# Reshaping a minibinder's interface with TcmP

The starting design is a 76-residue minibinder with two strands followed by two helices, and it has no well-defined way of sitting on its target, the three-Cys-motif partner protein TcmP from Brevibacterium. All structures and outcomes here are computed predictions, plausible but untested by experiment.

Target sequence: MTANDAFFKQRKPVAVFKHKLLVDYLTAWATKLSVYSNGAVAFLDGYAGTGRYEDGTPGSPLVAMNAAQALRDQQSPKVLRNFFVESDPKYFKELKKNVLSHPLGQTARLYPG

Starting binder sequence: MEHYVALIVNGFFPLTNPEPFPFPNLSPKKRKKLKKIVKVLIKAVMEISQTEDPKKIEKNEKKIMKAFKKIRKLKQ

A model of the two together, with the target as the first chain:
């Protein structure tokens, strides 16, 4: 068993590492694509859930909001347009709460599915 | 097309799931349907991003919501 495969997959800190990787990935991806576009870079999460895991860590919607913030904070600011869809009314209520509490929350488009 | 759209449907983002493919048993017919739905989603997001017309925005938002209803049926 390679140390890379077993070590990485079995540790609880993997969720924290996944979130940082996702933020960095989306930020790099959007930065690269904005060179080829007139600023219209978008991210759509069609199964947004509540926006957080049960332990409170950011799910993909809040990762995308953090990436949007990171792009805005660059020396040459970039815009990431976020679209989130959740069909369960209880999850959607929590999703709205979690996303709208983010500093850029008003820039996201939220759909009850 | 002058704009790019990233599309992530839960379970397709490779770094959120240690398994290589979150839907390993999706039939070829269902995969083909999914590809068509994804094209509709990309087009709808692009239309929303390129306009300030509230009627066009509402029309494309309805397409997004219909598209995810179809995707949910495919995942069953």
């Amino acid at each position: 068993m390679t140390a890379n495969d077993a070590f990485f997959k079995q540790r609880k800190p993997v969720a924290v590492f996944k979130h940082k990787l996702l933020v960095d990935y989306l930020t790099a991806w959007a930065t690269k694509l904005s060179v080829y576009s007139n600023g219209a870079v978008a991210f759509l999460d069609g199964y947004a859930g509540t926006g957080r895991y049960e332990d409170g860590t950011p799910g993909s919607p809040l990762v995308a909001m953090n990436a949007a913030q990171a792009l805005r904070d660059q020396q040459s600011p970039k815009v990431l347009r976020n679209f989130f869809v959740e069909s369960d009314p209880k999850y959607f209520k929590e999703l709205k709460k979690n996303v709208l509490s983010h500093p850029l929350g008003q820039t996201a488009r939220l759909y009850p599915g | 097309m002058e704009h790019y759209v990233a599309l992530i449907v839960n379970g397709f983002f490779p770094l959120t799931n240690p398994e290589p493919f979150p839907f390993p048993n999706l039939s070829p017919k269902k995969r083909k349907k999914l590809k068509k739905i994804v094209k509709v989603l990309i087009k709808a997001v692009m239309e929303i991003s390129q306009t300030e017309d509230p009627k066009k925005i509402e029309k494309n938002e309805k397409k997004i919501m219909k598209a995810f209803k179809k995707i949910r049926k495919l995942k069953q």

Each step makes substitutions in the baseline, meaning the best design so far, and is judged against it.

## Step 1: F13V and E61I

The predicted affinity of the F13V/E61I variant comes out behind the baseline. The binder loses an aromatic ring on its second strand and trades an acid on its second helix for a hydrophobic side chain. Neither design docks convincingly, so contacts cannot explain the difference. The starting design stays.

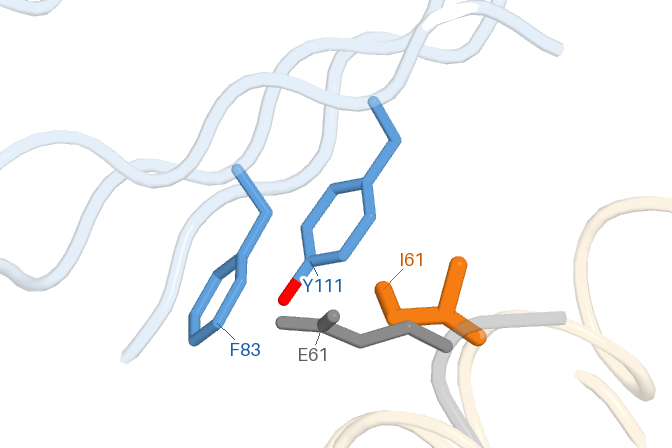
E61I near target Phe83 and Tyr111, with the old side chain overlaid in gray, the new one in orange and target residues in blue. Only one of the repeated predictions is pictured each time, with dashes for its possible hydrogen bonds; the text counts only contacts that most of the models share.

## Step 2: V9I and E61D

If the binder acquires V9I and E61D, the complex is expected to be more stable. A defined pose appears, in which binder Asp61 forms a salt bridge with target Arg109 and both hydrogen-bonds to and rests against target Tyr111. Ile9, on the binder's first strand, only grazes target Leu44.

Aspartate keeps glutamate's charge on a shorter, less flexible arm, which may suit these partners, although neither substitution is tested alone. Both are carried forward.

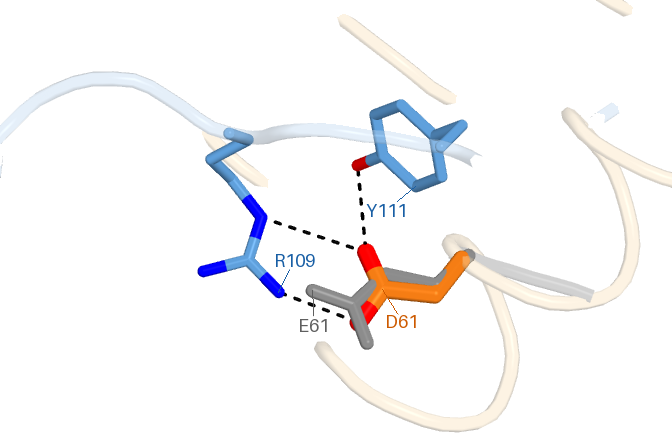
E61D with target Arg109 and Tyr111.

## Step 3: P14Y, L41F and R72N

P14Y, L41F and R72N on this target: a predicted impairment. In the baseline, Leu41 on the binder's first helix meets target Leu44, while Arg72 on its second helix lies against target Ser87 and hydrogen-bonds to the Gly113 backbone. Binder Pro14 has no consistent partner.

The variant cannot be placed reliably and is dropped. Asparagine may be too short to replace arginine, or phenylalanine too bulky to replace leucine.

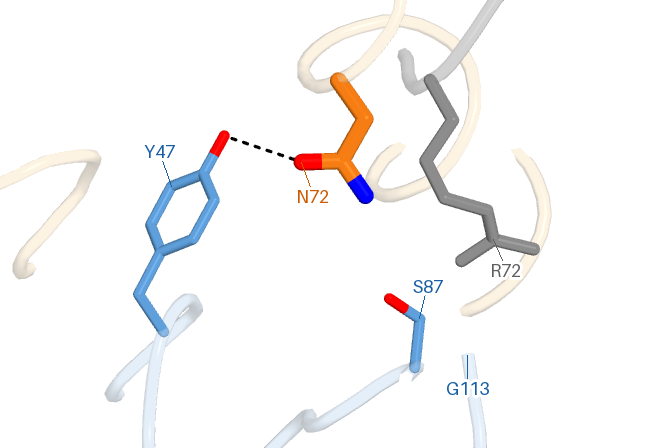
R72N with target Tyr47, Ser87 and Gly113.

## Step 4: P14F

The P14F variant is predicted to be a stronger binder than the baseline. Where proline on the second strand makes no lasting contact, phenylalanine reaches target Lys18 and Leu22. The pose shifts, costing binder Asn10 its hydrogen bond and packing with target Asp45, and binder Leu41 its contact with target Leu44.

The new nonpolar packing probably outweighs those losses, and removing proline may also help the strand. P14F joins the baseline.

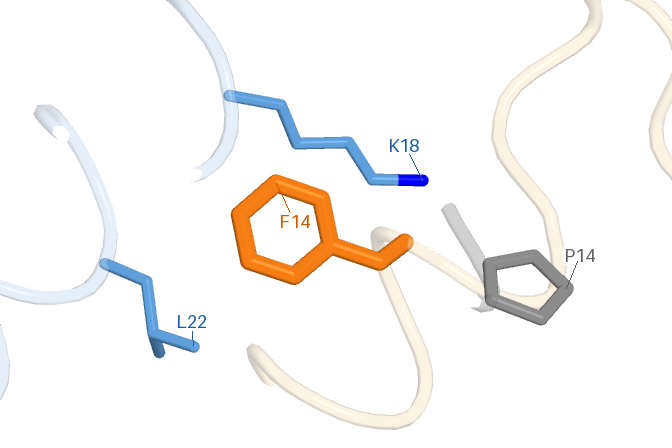
P14F with target Lys18 and Leu22, the old binder overlaid on the new pose.

## Step 5: M1I, F23Q and D61I

With M1I, F23Q and D61I, the modelled complex seems far more loosely bound, and the pose becomes uncertain. In the binder's loops, Met1 only brushes target Tyr36 and Ser37, and Phe23 has no regular partner. That leaves D61I as the main suspect, since isoleucine can supply neither the salt bridge to target Arg109 nor the hydrogen bond to Tyr111. None is kept.

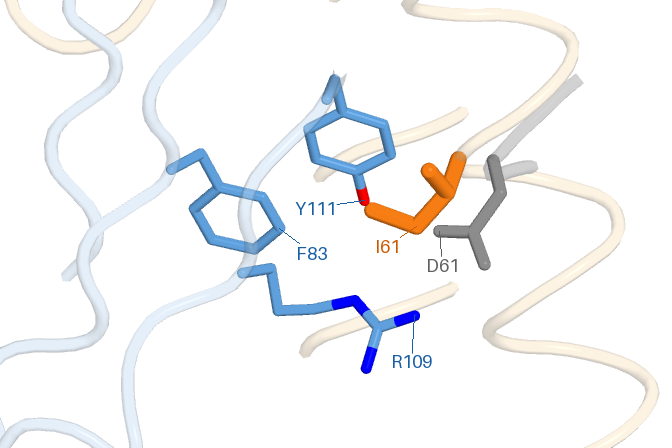
D61I with target Phe83, Arg109 and Tyr111.

## Step 6: H3Q, P20E and S49A

Set against the baseline, the computed affinity of the H3Q/P20E/S49A variant comes out even. Binder loop positions 3 and 20 engage nothing consistently, before or after. On the first helix, Ala49 keeps serine's packing against target Arg81 and adds a hydrogen bond through its own backbone, while binder Met46 picks up target Ala40. These additions bring no net benefit, and the baseline stands.

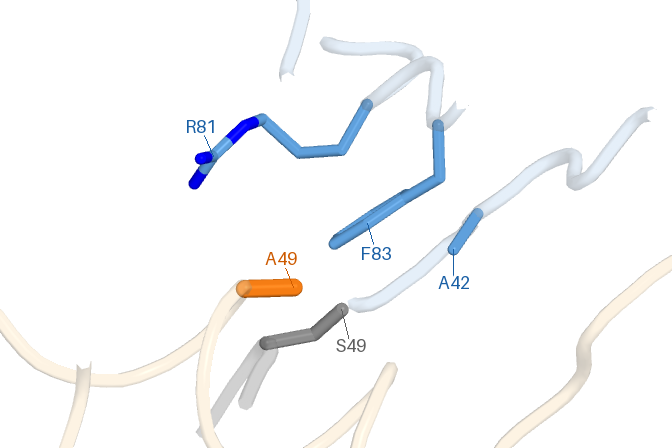
S49A with target Ala42, Arg81 and Phe83.

## Step 7: Y4R and L7M

Assuming the binder takes on Y4R and L7M, the complex is predicted to be less stable. In the baseline's first strand, Tyr4 covers target Leu33 and Ser37, and Leu7 nestles among target Tyr25, Leu26, Trp29 and Phe43.

In the shifted pose, binder Arg4 finds no steady partner, and binder Met7 and Leu41 lie against target Leu44. Giving up a largely hydrophobic patch is the likely cost, and the pair is discarded.

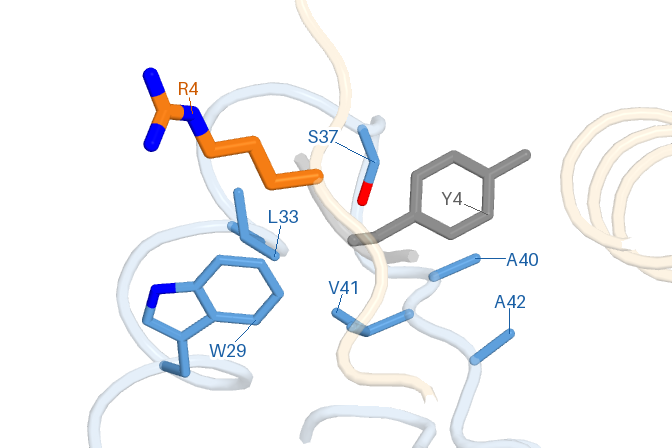
Y4R with target Trp29, Leu33, Ser37 and Ala42.

## Step 8: N10Q, M65Q and R72Q

The prediction for N10Q, M65Q and R72Q: a large impairment. All three replace contacting residues. Binder Asn10, in a loop, hydrogen-bonds to and packs against target Tyr25. On the second helix, Met65 leans on target Tyr111, and Arg72 reaches target Ser87 and Gly113.

Glutamine is longer than asparagine, more polar than methionine and shorter than arginine, so any of these mismatches could explain why no clear pose survives. The baseline is unchanged.

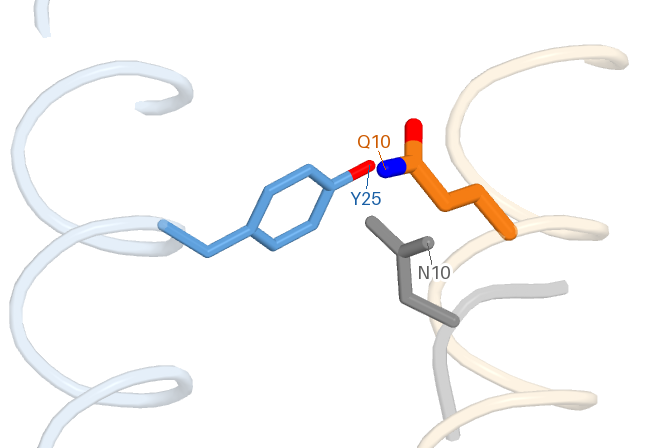
N10Q with target Tyr25.

## Step 9: F23Y, F68Y and R72H

The F23Y/F68Y/R72H variant is modelled as a weaker binder than the baseline. Binder position 23 stays disengaged, and Tyr68 on the second helix covers target Leu44, Gly46 and Val85 just as phenylalanine does. Binder Leu41 regains target Leu44.

The visible loss is at binder His72, which merely skims target Tyr47 in place of arginine's contacts with Ser87 and Gly113. Histidine probably lacks the reach, though burying the new hydroxyl at position 68 could also cost something. The set is dropped.

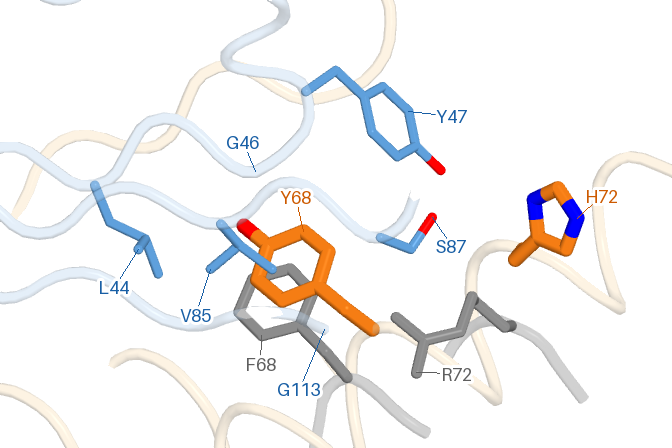
F68Y and R72H with target Leu44, Gly46, Tyr47, Val85, Ser87 and Gly113.

## Step 10: A6S and I64K

With A6S and I64K, the predicted complex looks much more loosely bound and has no dependable pose. Ala6 on the binder's first strand normally sits against target Trp29, and Ile64 on its second helix against target Tyr111. The substitutions put a hydroxyl and a charge where nonpolar groups meet aromatic rings, and stripping water from either is plausibly expensive. Neither is retained.

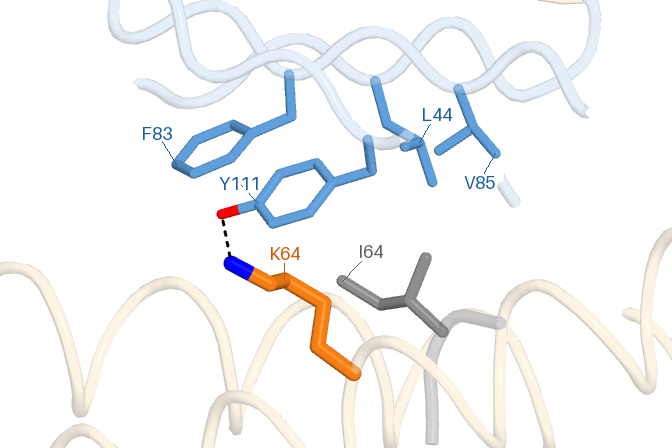
I64K with target Leu44, Phe83, Val85 and Tyr111.

## Step 11: M1Q, H3D and Y4K

In predicted affinity, the M1Q/H3D/Y4K variant falls behind the baseline. None of the new residues holds on to the target, so binder Tyr4's packing against target Leu33 and Ser37 disappears, along with the light touch of binder Met1. The pose moves, bringing binder Phe13 to target Tyr25 and binder Leu41 to target Leu44.

As in step 7, a flexible cation appears to be a poor stand-in for the ring. The baseline stays.

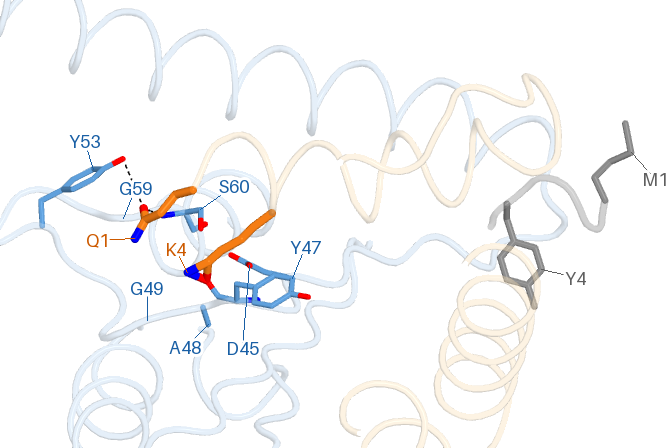
Y4K and M1Q with target Asp45, Tyr47, Tyr53 and Ser60, the old binder overlaid on the new pose.

## Step 12: N10D, T16L and F68M

Given N10D, T16L and F68M, the complex is expected to be more stable. Binder Asp10 gives up asparagine's hydrogen bond and packing with target Tyr25 and just reaches Tyr47, while loop position 16 remains uninvolved. Binder Met68 keeps target Gly46 and Val85 but exchanges Leu44 for Tyr47.

The pose adjusts so that binder Ile8 meets target Leu22, and binder Phe13 meets target Leu22 and Tyr25. Flexible methionine may allow this reseating, but the credit belongs to the set. All three are carried forward.

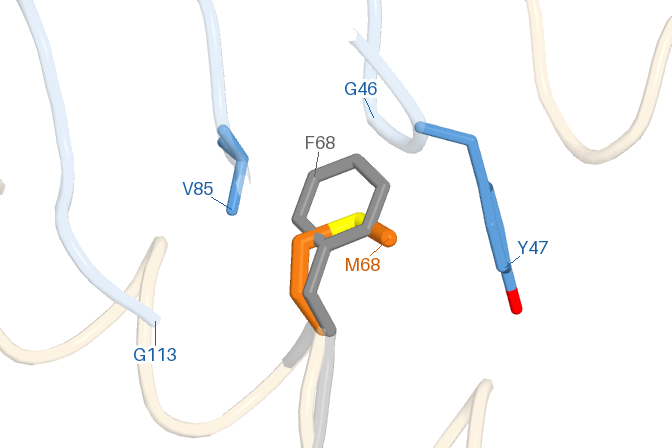
F68M with target Gly46, Tyr47, Val85 and Gly113, the old binder overlaid on the new pose.

## Step 13: Y4I and A6L

Y4I with A6L: a probable wash in the model. The baseline's first strand pairs with a target strand through backbone hydrogen bonds, binder Tyr4 with target Ala40 and Ala42, and binder Ala6 with target Ala42 and Leu44. Both side chains touch target Trp29, and the tyrosine also covers Leu33 and Ser37.

The variant docks differently. Its Ile4 pairs with target Gly46 and rests on Tyr47, while its Leu6 pairs with target Leu44. Backbone pairing in another register may compensate for the lost packing. The pair is not adopted.

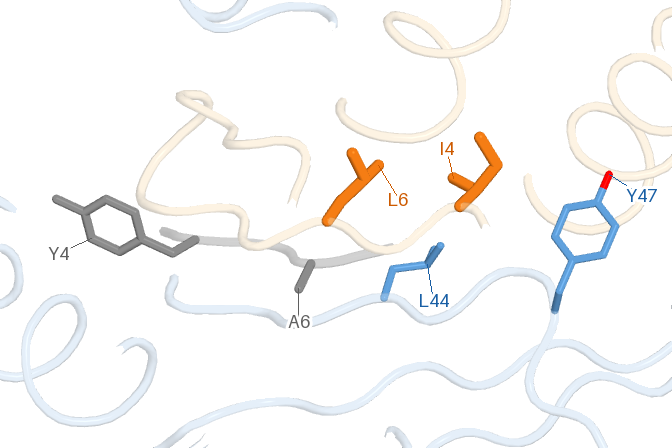
Y4I and A6L with target Leu44 and Tyr47, the old binder overlaid on the new pose.

## Step 14: E2V and N25L

The E2V/N25L variant is no different from the baseline in predicted binding. Near the binder's N-terminus, Glu2 grazes target Ser37, whereas Val2 lies against target Ala40 and Val41, and binder His3 now meets target Ser37. Binder loop position 25 has no steady partner either way. Contacts at a chain end may be too mobile to add much, and the baseline holds.

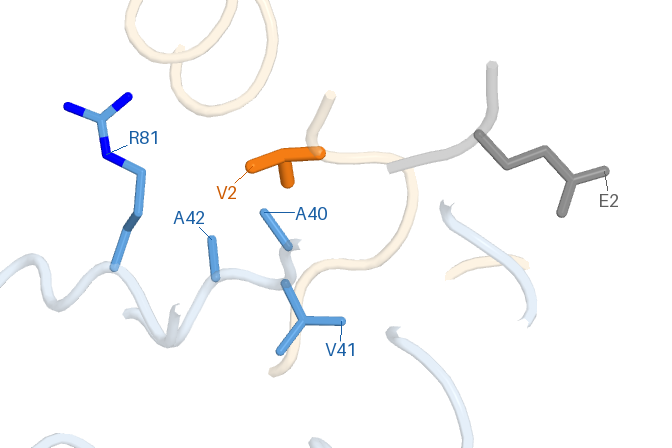
E2V with target Ala40, Val41, Ala42 and Arg81, the old binder overlaid on the new pose.

## Step 15: A6L

With A6L alone, the modelled complex seems just as tightly bound. Leucine preserves the backbone pairing with target Ala42 and Leu44, and extends the side-chain contact from target Trp29 to Leu26 and Phe43. There is evidently room for it, but the contacts do not explain why the extra packing earns nothing. The baseline keeps alanine.

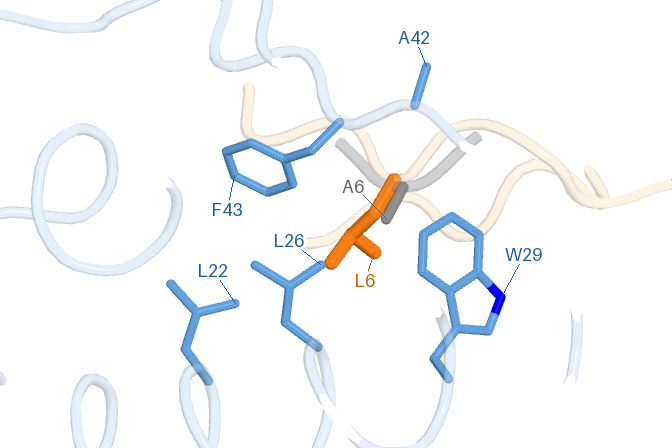
A6L with target Leu22, Leu26, Trp29, Ala42 and Phe43.

## Step 16: S49Y

The computed affinity of the S49Y variant comes out behind the baseline. Binder Ser49 touches only target Arg81. Tyrosine keeps that contact, adds target Ala40 and Val41, and hydrogen-bonds to the Val41 backbone. The pose also shifts, so fitting the large ring may compromise the seating elsewhere, although the contacts themselves show no loss. Serine stays.

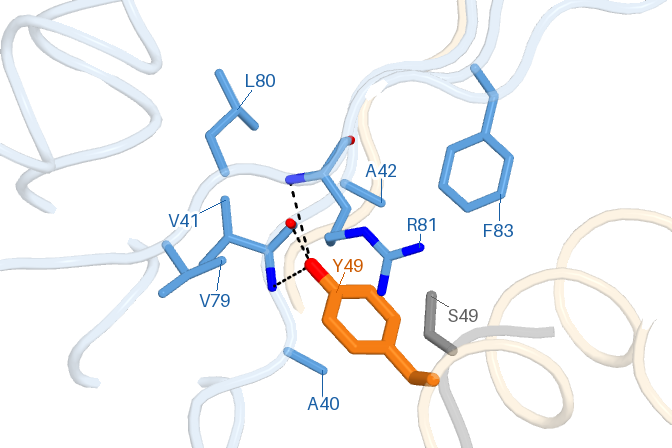
S49Y with target Ala40, Val41, Arg81 and Phe83.

## Step 17: A6L, I8N and I9L

If the binder acquires A6L, I8N and I9L, the complex is predicted to be more stable. The pose shifts, but positions 6 and 8 keep their backbone pairing. Binder Leu6 fits against target Tyr25, Trp29 and Phe43. Binder Asn8 retains isoleucine's contacts with target Phe43 and Asp45 but releases Leu22. Binder Leu9 only brushes target Gly46 and Tyr47, where isoleucine packs against the latter, and binder Phe13 leaves target Tyr25.

Since A6L alone is neutral, the gain seems to need at least one of its companions. Perhaps a polar amide is a better neighbor for target Asp45. All three enter the baseline.

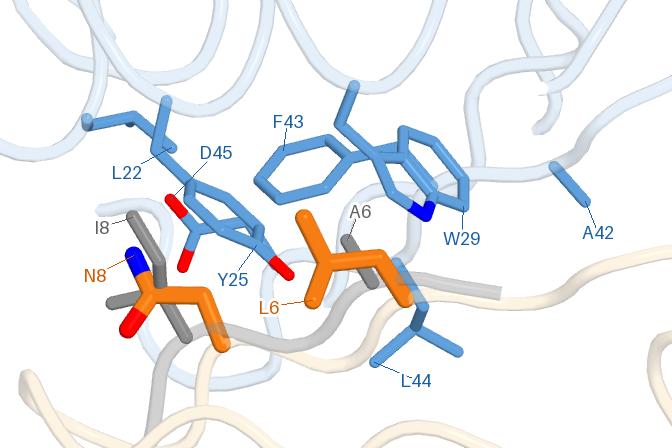
I8N and A6L with target Leu22, Tyr25, Trp29, Phe43 and Asp45.

## Step 18: Y4P and M65I

Y4P and M65I on this target: an expected impairment. Binder Ile65 matches methionine's contacts with target Tyr111 and Gly113. Binder Pro4 keeps a backbone hydrogen bond to target Ala42, but touches Val41 instead of Trp29, Leu33 and Ser37.

Binder Asn8 gains hydrogen bonds to target Asp45 and Ser60, apparently too little to compensate. Losing the tyrosine ring is the likelier cause, and neither substitution is kept.

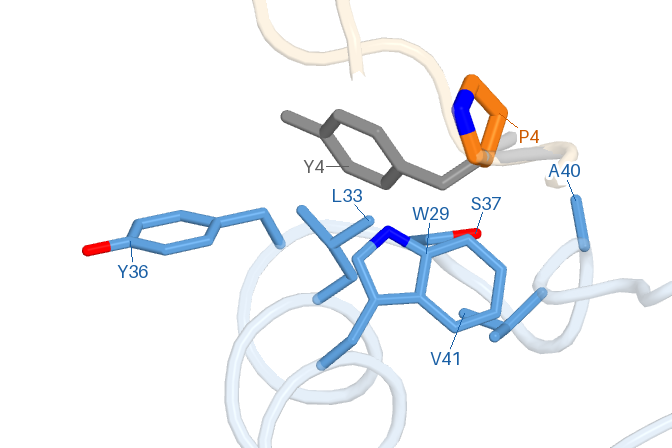
Y4P with target Trp29, Leu33, Ser37 and Val41.

## Step 19: F12K, N25W and L41I

The F12K/N25W/L41I variant is predicted to be a far weaker binder than the baseline. Binder positions 12, on the second strand, and 25, in a loop, have no lasting target contact in either design. Binder Ile41 only skims target Leu44, which leucine packs against.

Meanwhile, binder Asn8, Leu9 and Phe13 gain contacts with target Asp45, Tyr47 and Phe43, respectively. The interface does not account for so large a drop, and a disturbance of the binder's own fold is one possibility. The set is rejected.

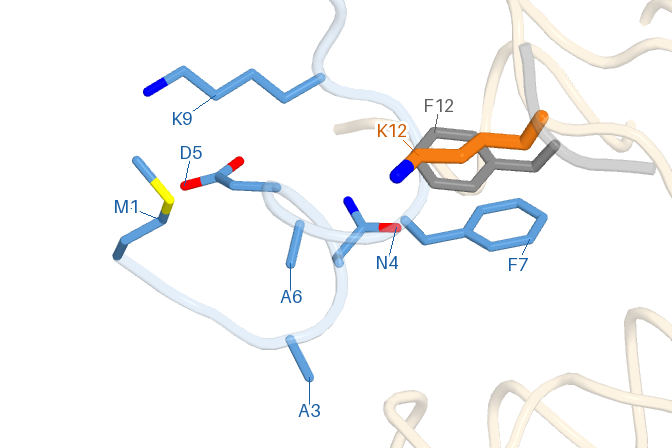
F12K with target Met1, Asn4, Asp5, Phe7 and Lys9.

## The resulting design

The best design is the one from step 17, predicted to bind far better than the start. It carries A6L, I8N, V9L (by way of isoleucine), N10D, P14F, T16L, E61D and F68M.

Final binder sequence: MEHYVLLNLDGFFFLLNPEPFPFPNLSPKKRKKLKKIVKVLIKAVMEISQTEDPKKIEKNDKKIMKAMKKIRKLKQ

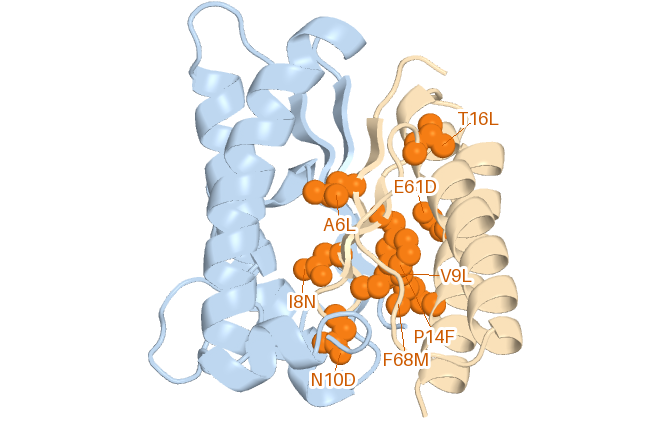
The whole final complex, with the target in pale blue, the binder in pale orange and side chains that differ from the start as orange spheres.

## What TcmP wants from a binder

The predictions favor a binder strand whose positions 4, 6 and 8 pair with the target backbone at Ala42, Leu44 and Gly46. In this register, tyrosine suits position 4, covering target Trp29, Leu33 and Ser37. Position 6 takes alanine or leucine against the target's aromatic rings, and position 8 accepts asparagine beside target Asp45. Binder Phe13 and Leu15 add nonpolar cover for target Leu22 and Trp29. Phenylalanine is favored over proline at binder position 14, although it is not among the final contacts.

On the helices, the favored surface is mostly hydrophobic. Binder Leu41 meets target Leu44, binder Val45, Ile48 and Ile64 gather around target Phe83, binder Ile64 and Met65 cover target Tyr111, and binder Met68 lies over target Gly46, Tyr47 and Val85. Two charged binder residues complete it: Asp61 for target Arg109 and Tyr111, and Arg72 for target Ser87 and the Gly113 backbone.

The predictions disfavor variants with a cation or proline at binder position 4, tyrosine at 49, isoleucine at 61, polar side chains at 6, 64 or 65, or shorter residues at 72. Apart from S49Y, these warnings come from combined substitutions, so individual blame is uncertain. Extra contacts alone do not guarantee better predicted binding, and residues away from the interface may still matter to the fold that presents it.